# A nanobody against a DUF3293 domain protein

The target was a DUF3293 domain-containing protein from an unclassified Massilia.

Target: MDTAIPPETVAAYLAADFIVDADPSFVMHIGQRCDAIAALGASCCAFITACNPLGEPADAAINEQRQAAFAQTLTERGLTYRTGAGCDPKEEWPCEPSFLILDLPLAEAKTMGQTLKQNAIVWCGADLVPQLILLR

Starting nanobody, numbered sequentially along the chain: DVQLVESGGGLVQPGGSLRLSCAASESISSGDVMAWYRQGPGEQRELVAVIFGGGSTYYADSVKGRFTISRDNAKNMVYLLMSNLRPEDTAVYYCNRGAYAPWGQGTQVTVSS

In silico complex, binder last:
Amino acid sequence: MDTAIPPETVAAYLAADFIVDADPSFVMHIGQRCDAIAALGASCCAFITACNPLGEPADAAINEQRQAAFAQTLTERGLTYRTGAGCDPKEEWPCEPSFLILDLPLAEAKTMGQTLKQNAIVWCGADLVPQLILLR
Amino acid sequence: DVQLVESGGGLVQPGGSLRLSCAASESISSGDVMAWYRQGPGEQRELVAVIFGGGSTYYADSVKGRFTISRDNAKNMVYLLMSNLRPEDTAVYYCNRGAYAPWGQGTQVTVSS
């Protein structure tokens, strides 16, 4: 129940659109079954960004560098991923570039998000229901 | 920093069409997420459309089937083709590169008879 993450930030995450680059593209919502994930051919997946650690707005150029480094890490680990974006349609803040990482087990996804100093990640298992995973 | 300049807005009658343009000041790397947002009078800014570096797209339900986002990588341009415009589409339209660029000034679209 308790978290170090501000309640308004958790609420924003719960309400966000997690958009995935696919053919066709699709959106995930926390707690709602997303059948489009099944077409990706993965047993599980994680939606993770390197932008804005701790939910604190960072310089745009630094966010770009963080995402590029994150993509390089995924490639070096041999992980398959798709481009994504976490967007809150009611916020003035722009979408956060993200990756949907295929076949990343929950424990590894949590470690990855913690290393990137993220408040939360989204993880989806075989039930095709994306879950918000708080890391603080 | 990449700067984004929106243009192509104007006054149009209901049912009309407009094409908005977004010019980027420099090349946009692979993995970029480009988006159009809009803000109507007295309203919060809302997401309209997204295009990924590979060309796949996403649209808000309110504009699906009427608006088309596209990009021209050779020209560093992103477009929003708006068809069958309605008075509720009246807004300032903003192009954005997600968390990688600041907001531009936007371009005004007014749909009125």

All structures and outcomes here were computed predictions, untested by experiment.

## The CDR2 and CDR3 loops

The first mutant changed the binder's phenylalanine 52 to methionine and alanine 99 to glycine. Phe52 had rested on target Ile19, Val20, Asp21, Thr83 and Gly84, while Ala99 shared a backbone hydrogen bond with target Cys95. The prediction placed this mutant far below the starting design, our template, and gave no reliable pose. Losing a broad ring or loosening the CDR3 backbone could each have been responsible.

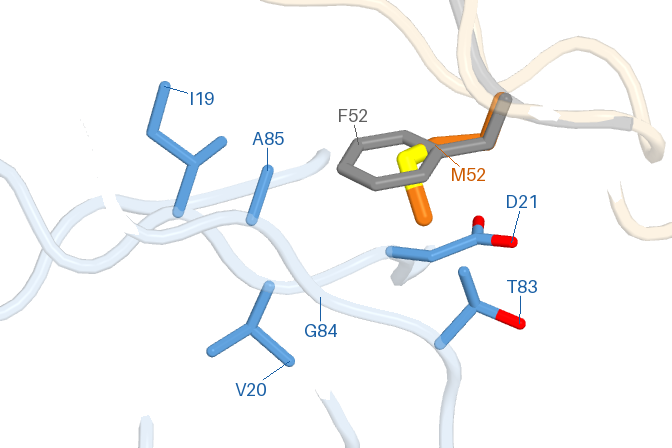
Phenylalanine 52 to methionine on the template's pose, near target Ile19, Asp21 and Thr83, with the old side chain gray, the new orange and target residues blue. Dashes in these pictures mark polar contacts in a single prediction; the text counts only contacts that most of the models share.

Next came glycine 54 to isoleucine, arginine 97 to tyrosine and alanine 99 to lysine. Gly54 had grazed target Asp21, Arg97 had formed a salt bridge with target Glu64, and Ala99 had bonded to Cys95. The modelled complex seemed more loosely bound. Lys99 took over the salt bridge, but Ile54 and Tyr97 found little to touch. The pose shifted and the binder's Tyr37 lost its hydrogen bond to Cys95, suggesting that relocating the charge did not preserve the fit.

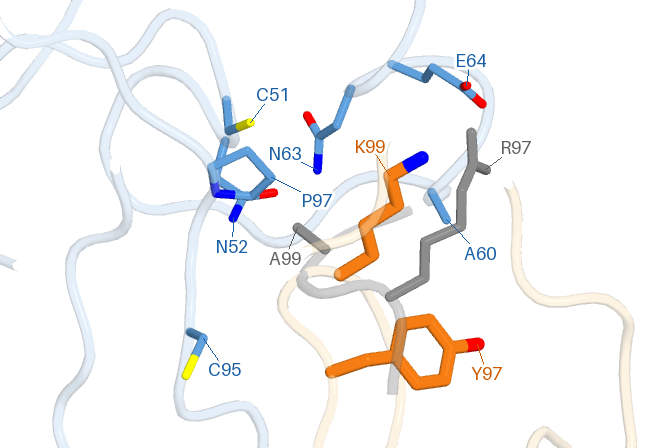
Alanine 99 to lysine and arginine 97 to tyrosine, near target Glu64 and Cys95.

Another mutant combined glycine 54 to serine, serine 56 to threonine and alanine 101 to serine. Ser56 had hydrogen-bonded to target Asp21, while Gly54 and Ala101 only brushed Asp21 and Ala60, respectively. The predicted interface was better, and this became the template. Ser54 added a hydrogen bond to Asp21, Thr56 kept its own while packing against target Ser25, and Ser101 stayed peripheral. Two hydroxyls plausibly suited the carboxylate, though no mutation was tested alone.

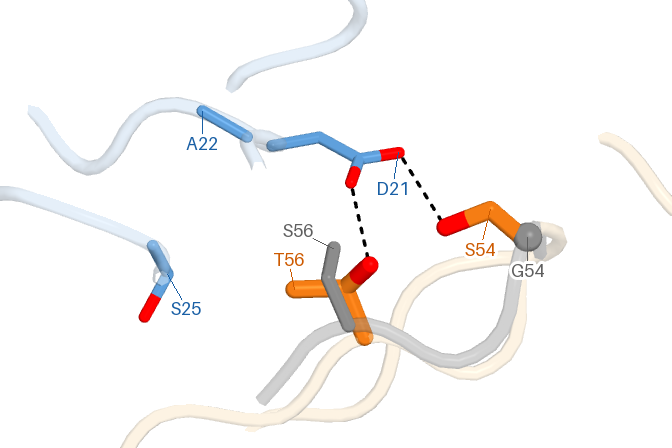
Serine 56 to threonine and glycine 54 to serine, beside target Asp21 and Ser25.

## CDR1 and the aromatic at position 58

In CDR1, serine 30 went to aspartate and glycine 31 to leucine. Neither original residue had held a steady target contact. The pair was predicted to strengthen binding and was carried forward. Asp30 remained uninvolved, but Leu31 settled against target Gln67, Ala68 and Phe99. Covering this partly nonpolar patch may have outweighed the contacts that the binder's Tyr100 lost with Asn63, Glu64 and Gln67.

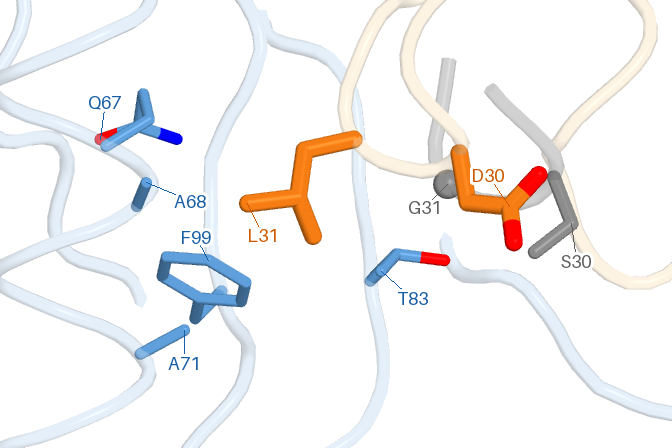
Glycine 31 to leucine and serine 30 to aspartate, with target Gln67, Ala68 and Phe99.

Tyrosine 58 to aspartate was then paired with arginine 97 to tyrosine. Tyr58 had lain against target Ile19 and Val27, and Arg97 had paired with Glu64. The modelled interaction was severely undermined. Asp58 kept Ile19 and hydrogen-bonded to target Ser25 but lost Val27, while Tyr97 made no salt bridge. One new hydrogen bond was probably poor compensation for both losses.

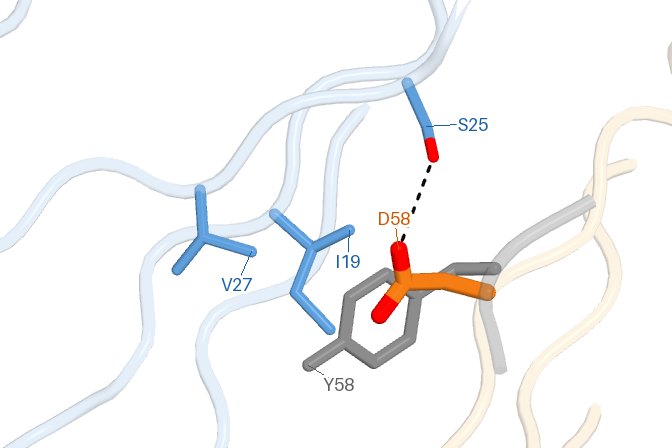
Tyrosine 58 to aspartate, near target Ile19, Ser25 and Val27.

The following mutant took valine 50 to leucine, serine 54 to arginine and tyrosine 58 to leucine. Val50 had skimmed target Ile19, Ser54 had bonded to Asp21, and Tyr58 had spanned Ile19 and Val27. The predicted interaction suffered badly. Leu50 made only glancing contacts, and Leu58 missed Val27. Arg54 formed a salt bridge with Asp21 but also approached target Arg82, so repulsion may have compounded the poorer packing.

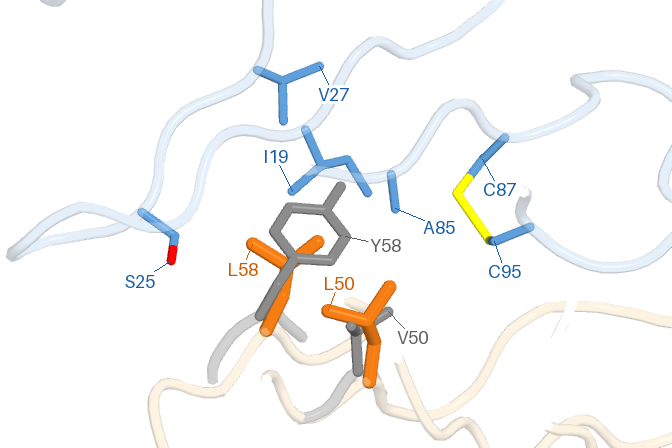
Tyrosine 58 to leucine and valine 50 to leucine, with target Ile19, Val27 and Cys87.

Leucine 31 to phenylalanine came with tyrosine 58 to lysine and asparagine 96 to aspartate. Leu31 had touched target Gln67, Ala68 and Phe99, Tyr58 had covered Ile19 and Val27, and Asn96 had leaned on Pro94. The mutant ranked far below the template in the prediction, with no dependable pose. Placing two charges against nonpolar surfaces was one possible cause.

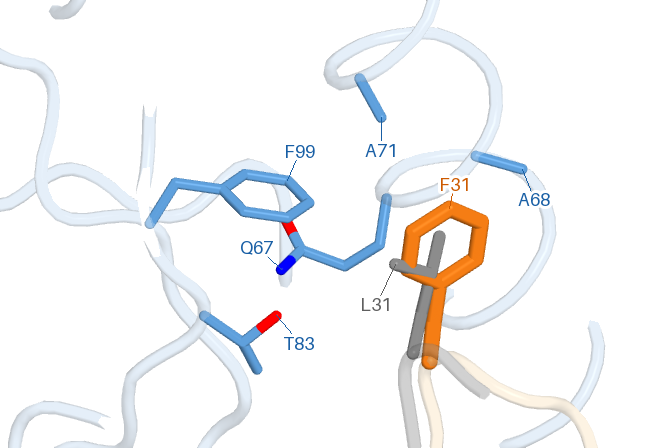
Leucine 31 to phenylalanine, near target Gln67, Ala68 and Phe99.

## Around target Asp21 and along CDR3

Threonine 56 to alanine was tried with glycine 98 to threonine. Thr56 had packed on and hydrogen-bonded to target Asp21, while Gly98 lightly touched Pro94, Cys95 and Pro97. The computed complex looked much more loosely bound. Ala56 could not make the hydrogen bond. Thr98 packed on Cys95 and Pro97, but the binder's Leu31 left its patch, perhaps because the added bulk altered how the nanobody sat.

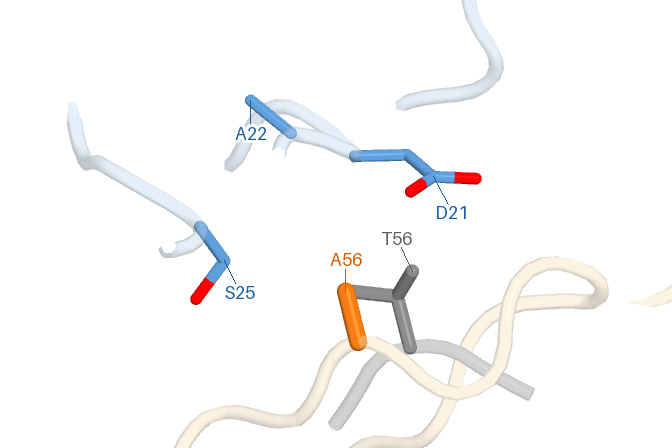
Threonine 56 to alanine, beside target Asp21, Ala22 and Ser25.

The next mutations were serine 54 to threonine and tyrosine 100 to asparagine. Ser54 had bonded to target Asp21, and Tyr100 in this template lay against target Asn52, Pro57 and Trp93. The modelled interface improved, making this the new template. Thr54 kept the hydrogen bond and added packing on Asp21. Asn100 retained Pro57 and hydrogen-bonded to the backbone of target Ala58. Either the extra methyl or the new polar contact could have helped.

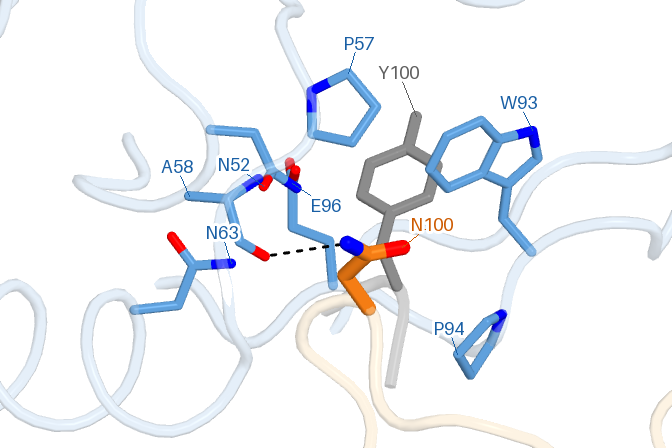
Tyrosine 100 to asparagine, with target Asn52, Pro57, Ala58 and Trp93.

Threonine 56 to leucine was combined with asparagine 96 to phenylalanine. Thr56 had bonded to target Asp21 and packed on Ser25, and Asn96 had touched Pro94. These mutations were predicted to weaken binding greatly, and no trustworthy pose emerged. Leucine removed a hydroxyl, and the phenylalanine may have been too bulky.

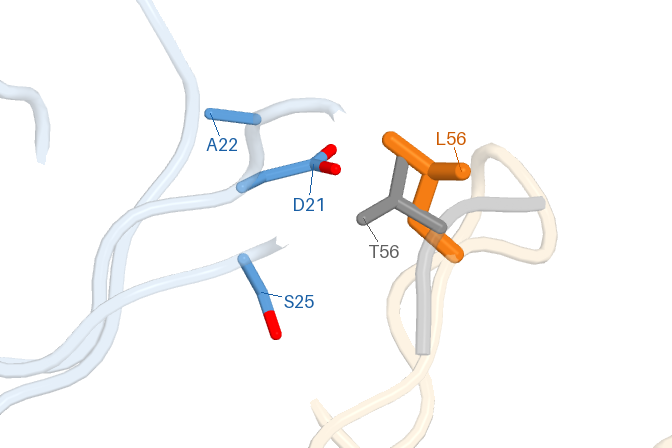
Threonine 56 to leucine, near target Asp21, Ala22 and Ser25.

Then came tyrosine 58 to phenylalanine and asparagine 100 to leucine. Tyr58 had covered target Ile19 and Val27, while Asn100 had engaged Pro57 and the Ala58 backbone. The computed interaction was undermined. Phe58 kept both contacts, but Leu100 moved to target Asn63, Glu64 and Pro97, and the binder's Leu31 lost Ala68 and Phe99. Giving up asparagine's hydrogen bond was a plausible cause, though the missing tyrosine hydroxyl may also have mattered.

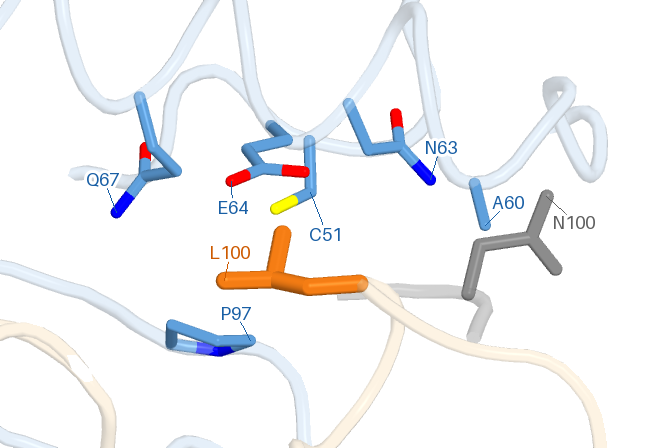
Asparagine 100 to leucine, with the old binder laid onto the new pose, near target Asn63, Glu64 and Pro97.

## CDR2 against the target's strands

Another mutant changed phenylalanine 52 to leucine and threonine 56 to methionine. Phe52 had covered target Ile19, Asp21 and Thr83 through Ala85, and Thr56 had contacted Asp21 and Ser25. The predicted interaction suffered heavily, leaving no credible pose. Hydrophobic side chains were apparently not enough to replace the flat ring and the hydroxyl together.

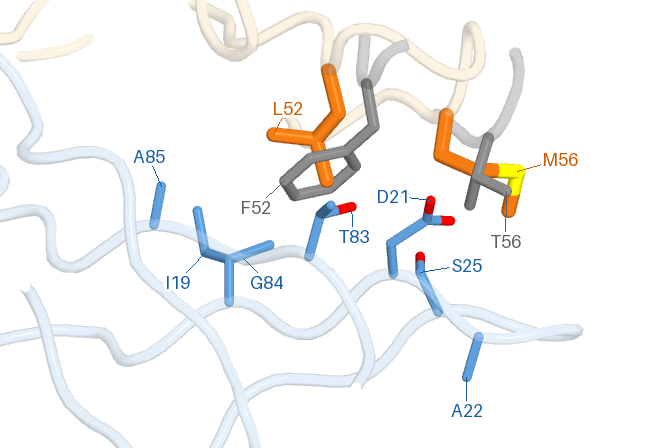
Phenylalanine 52 to leucine and threonine 56 to methionine, with target Ile19, Asp21 and Thr83.

Leucine 31 to threonine joined threonine 57 to serine and tyrosine 58 to phenylalanine. Leu31 had touched target Ala68 and Phe99, Thr57's backbone had bonded to Ser25, and Tyr58 had rested on Ile19 and Val27. The prediction put this mutant below the template. Ser57 and Phe58 preserved their contacts, but Thr31 reached only Phe99, and the binder's Phe52 and Thr56 each lost some packing. These small losses may have added up.

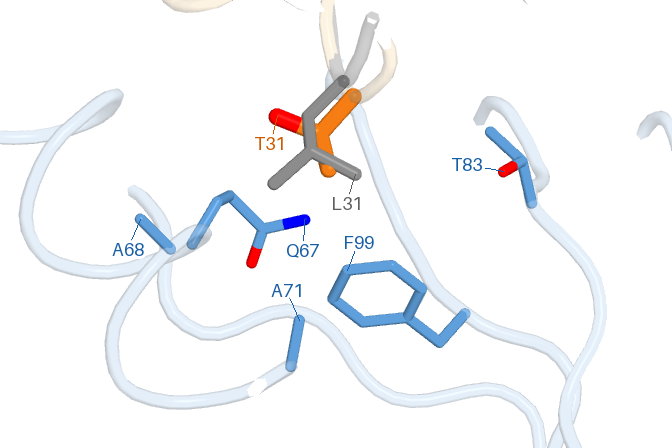
Leucine 31 to threonine, near target Ala68 and Phe99.

Threonine 56 to serine came with serine 101 to glycine. Thr56 had hydrogen-bonded to target Asp21 and packed on it and Ser25, while Ser101 grazed Ala60 and Pro94. The modelled complex appeared less tightly bound. Ser56 kept the hydrogen bond and added one to the backbone of target Ala22 but lost the packing, and Gly101 brushed only Ala60. Threonine's methyl probably contributed, though glycine's flexibility could also explain the drop.

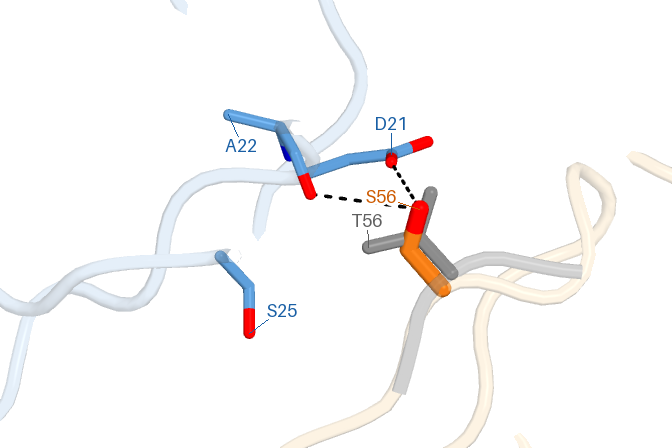
Threonine 56 to serine, beside target Asp21, Ala22 and Ser25.

Phenylalanine 52 to asparagine was paired with threonine 57 to isoleucine. Phe52 had covered the target patch around Ile19 and Gly84, and Thr57 had made its backbone bond to Ser25. The predicted interface was far worse, with no reliable pose. Isoleucine could in principle keep a backbone bond, making the lost ring the likelier cause.

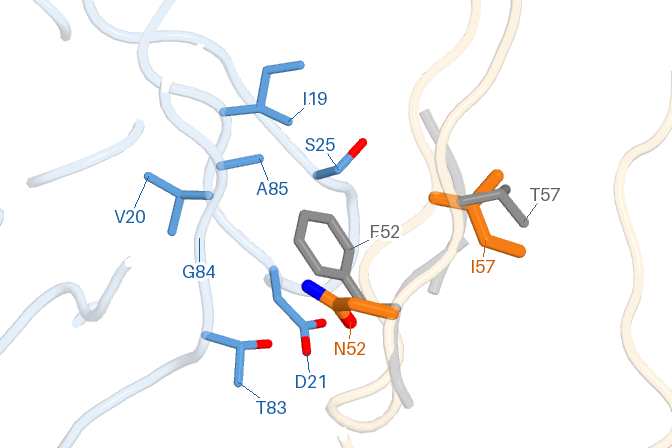
Phenylalanine 52 to asparagine and threonine 57 to isoleucine on the template's pose, near target Ile19, Ser25 and Gly84.

## What this target wants from a binder

The best design carried Asp30, Leu31, Thr54, Thr56, Asn100 and Ser101. It was predicted to bind far better than the starting nanobody, with a confidently modelled interface.

Final nanobody: DVQLVESGGGLVQPGGSLRLSCAASESISDLDVMAWYRQGPGEQRELVAVIFGTGTTYYADSVKGRFTISRDNAKNMVYLLMSNLRPEDTAVYYCNRGANSPWGQGTQVTVSS

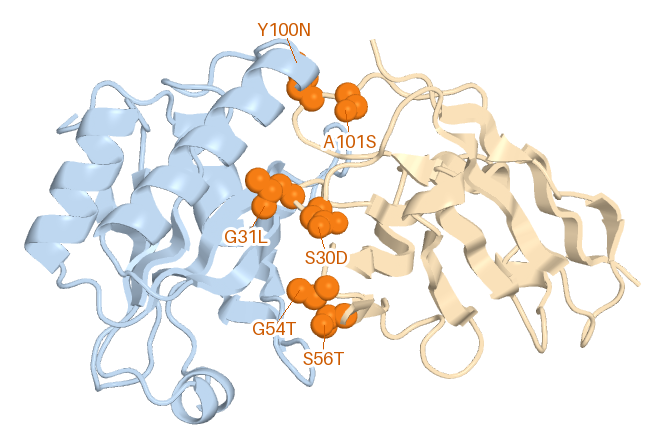
The final complex, with the target pale blue, the binder pale orange and side chains that differ from the start as orange spheres.

The predictions favored aromatic rings in CDR2, with Phe52 over target Ile19 and Thr83 through Ala85, and Tyr58 across Ile19 and Val27. They favored small hydroxyl side chains, especially threonine, at binder positions 54 and 56 to grip target Asp21, and leucine at 31 against target Ala68 and Phe99.

In CDR3, the preferred designs kept Asn96 on target Pro94, Arg97 paired with Glu64, and Ala99 bonded to the Cys95 backbone, with Asn100 reaching the Ala58 backbone. The binder's framework residues Tyr37, Leu47 and Trp103 supported this region at target Pro94 and Cys95.

The predictions argued against losing the ring at binder position 52 or 58, the hydroxyl at 56 or the charge at 97, and against bulky residues at 54. Since every mutant combined mutations, these preferences remained inferences from recurring patterns.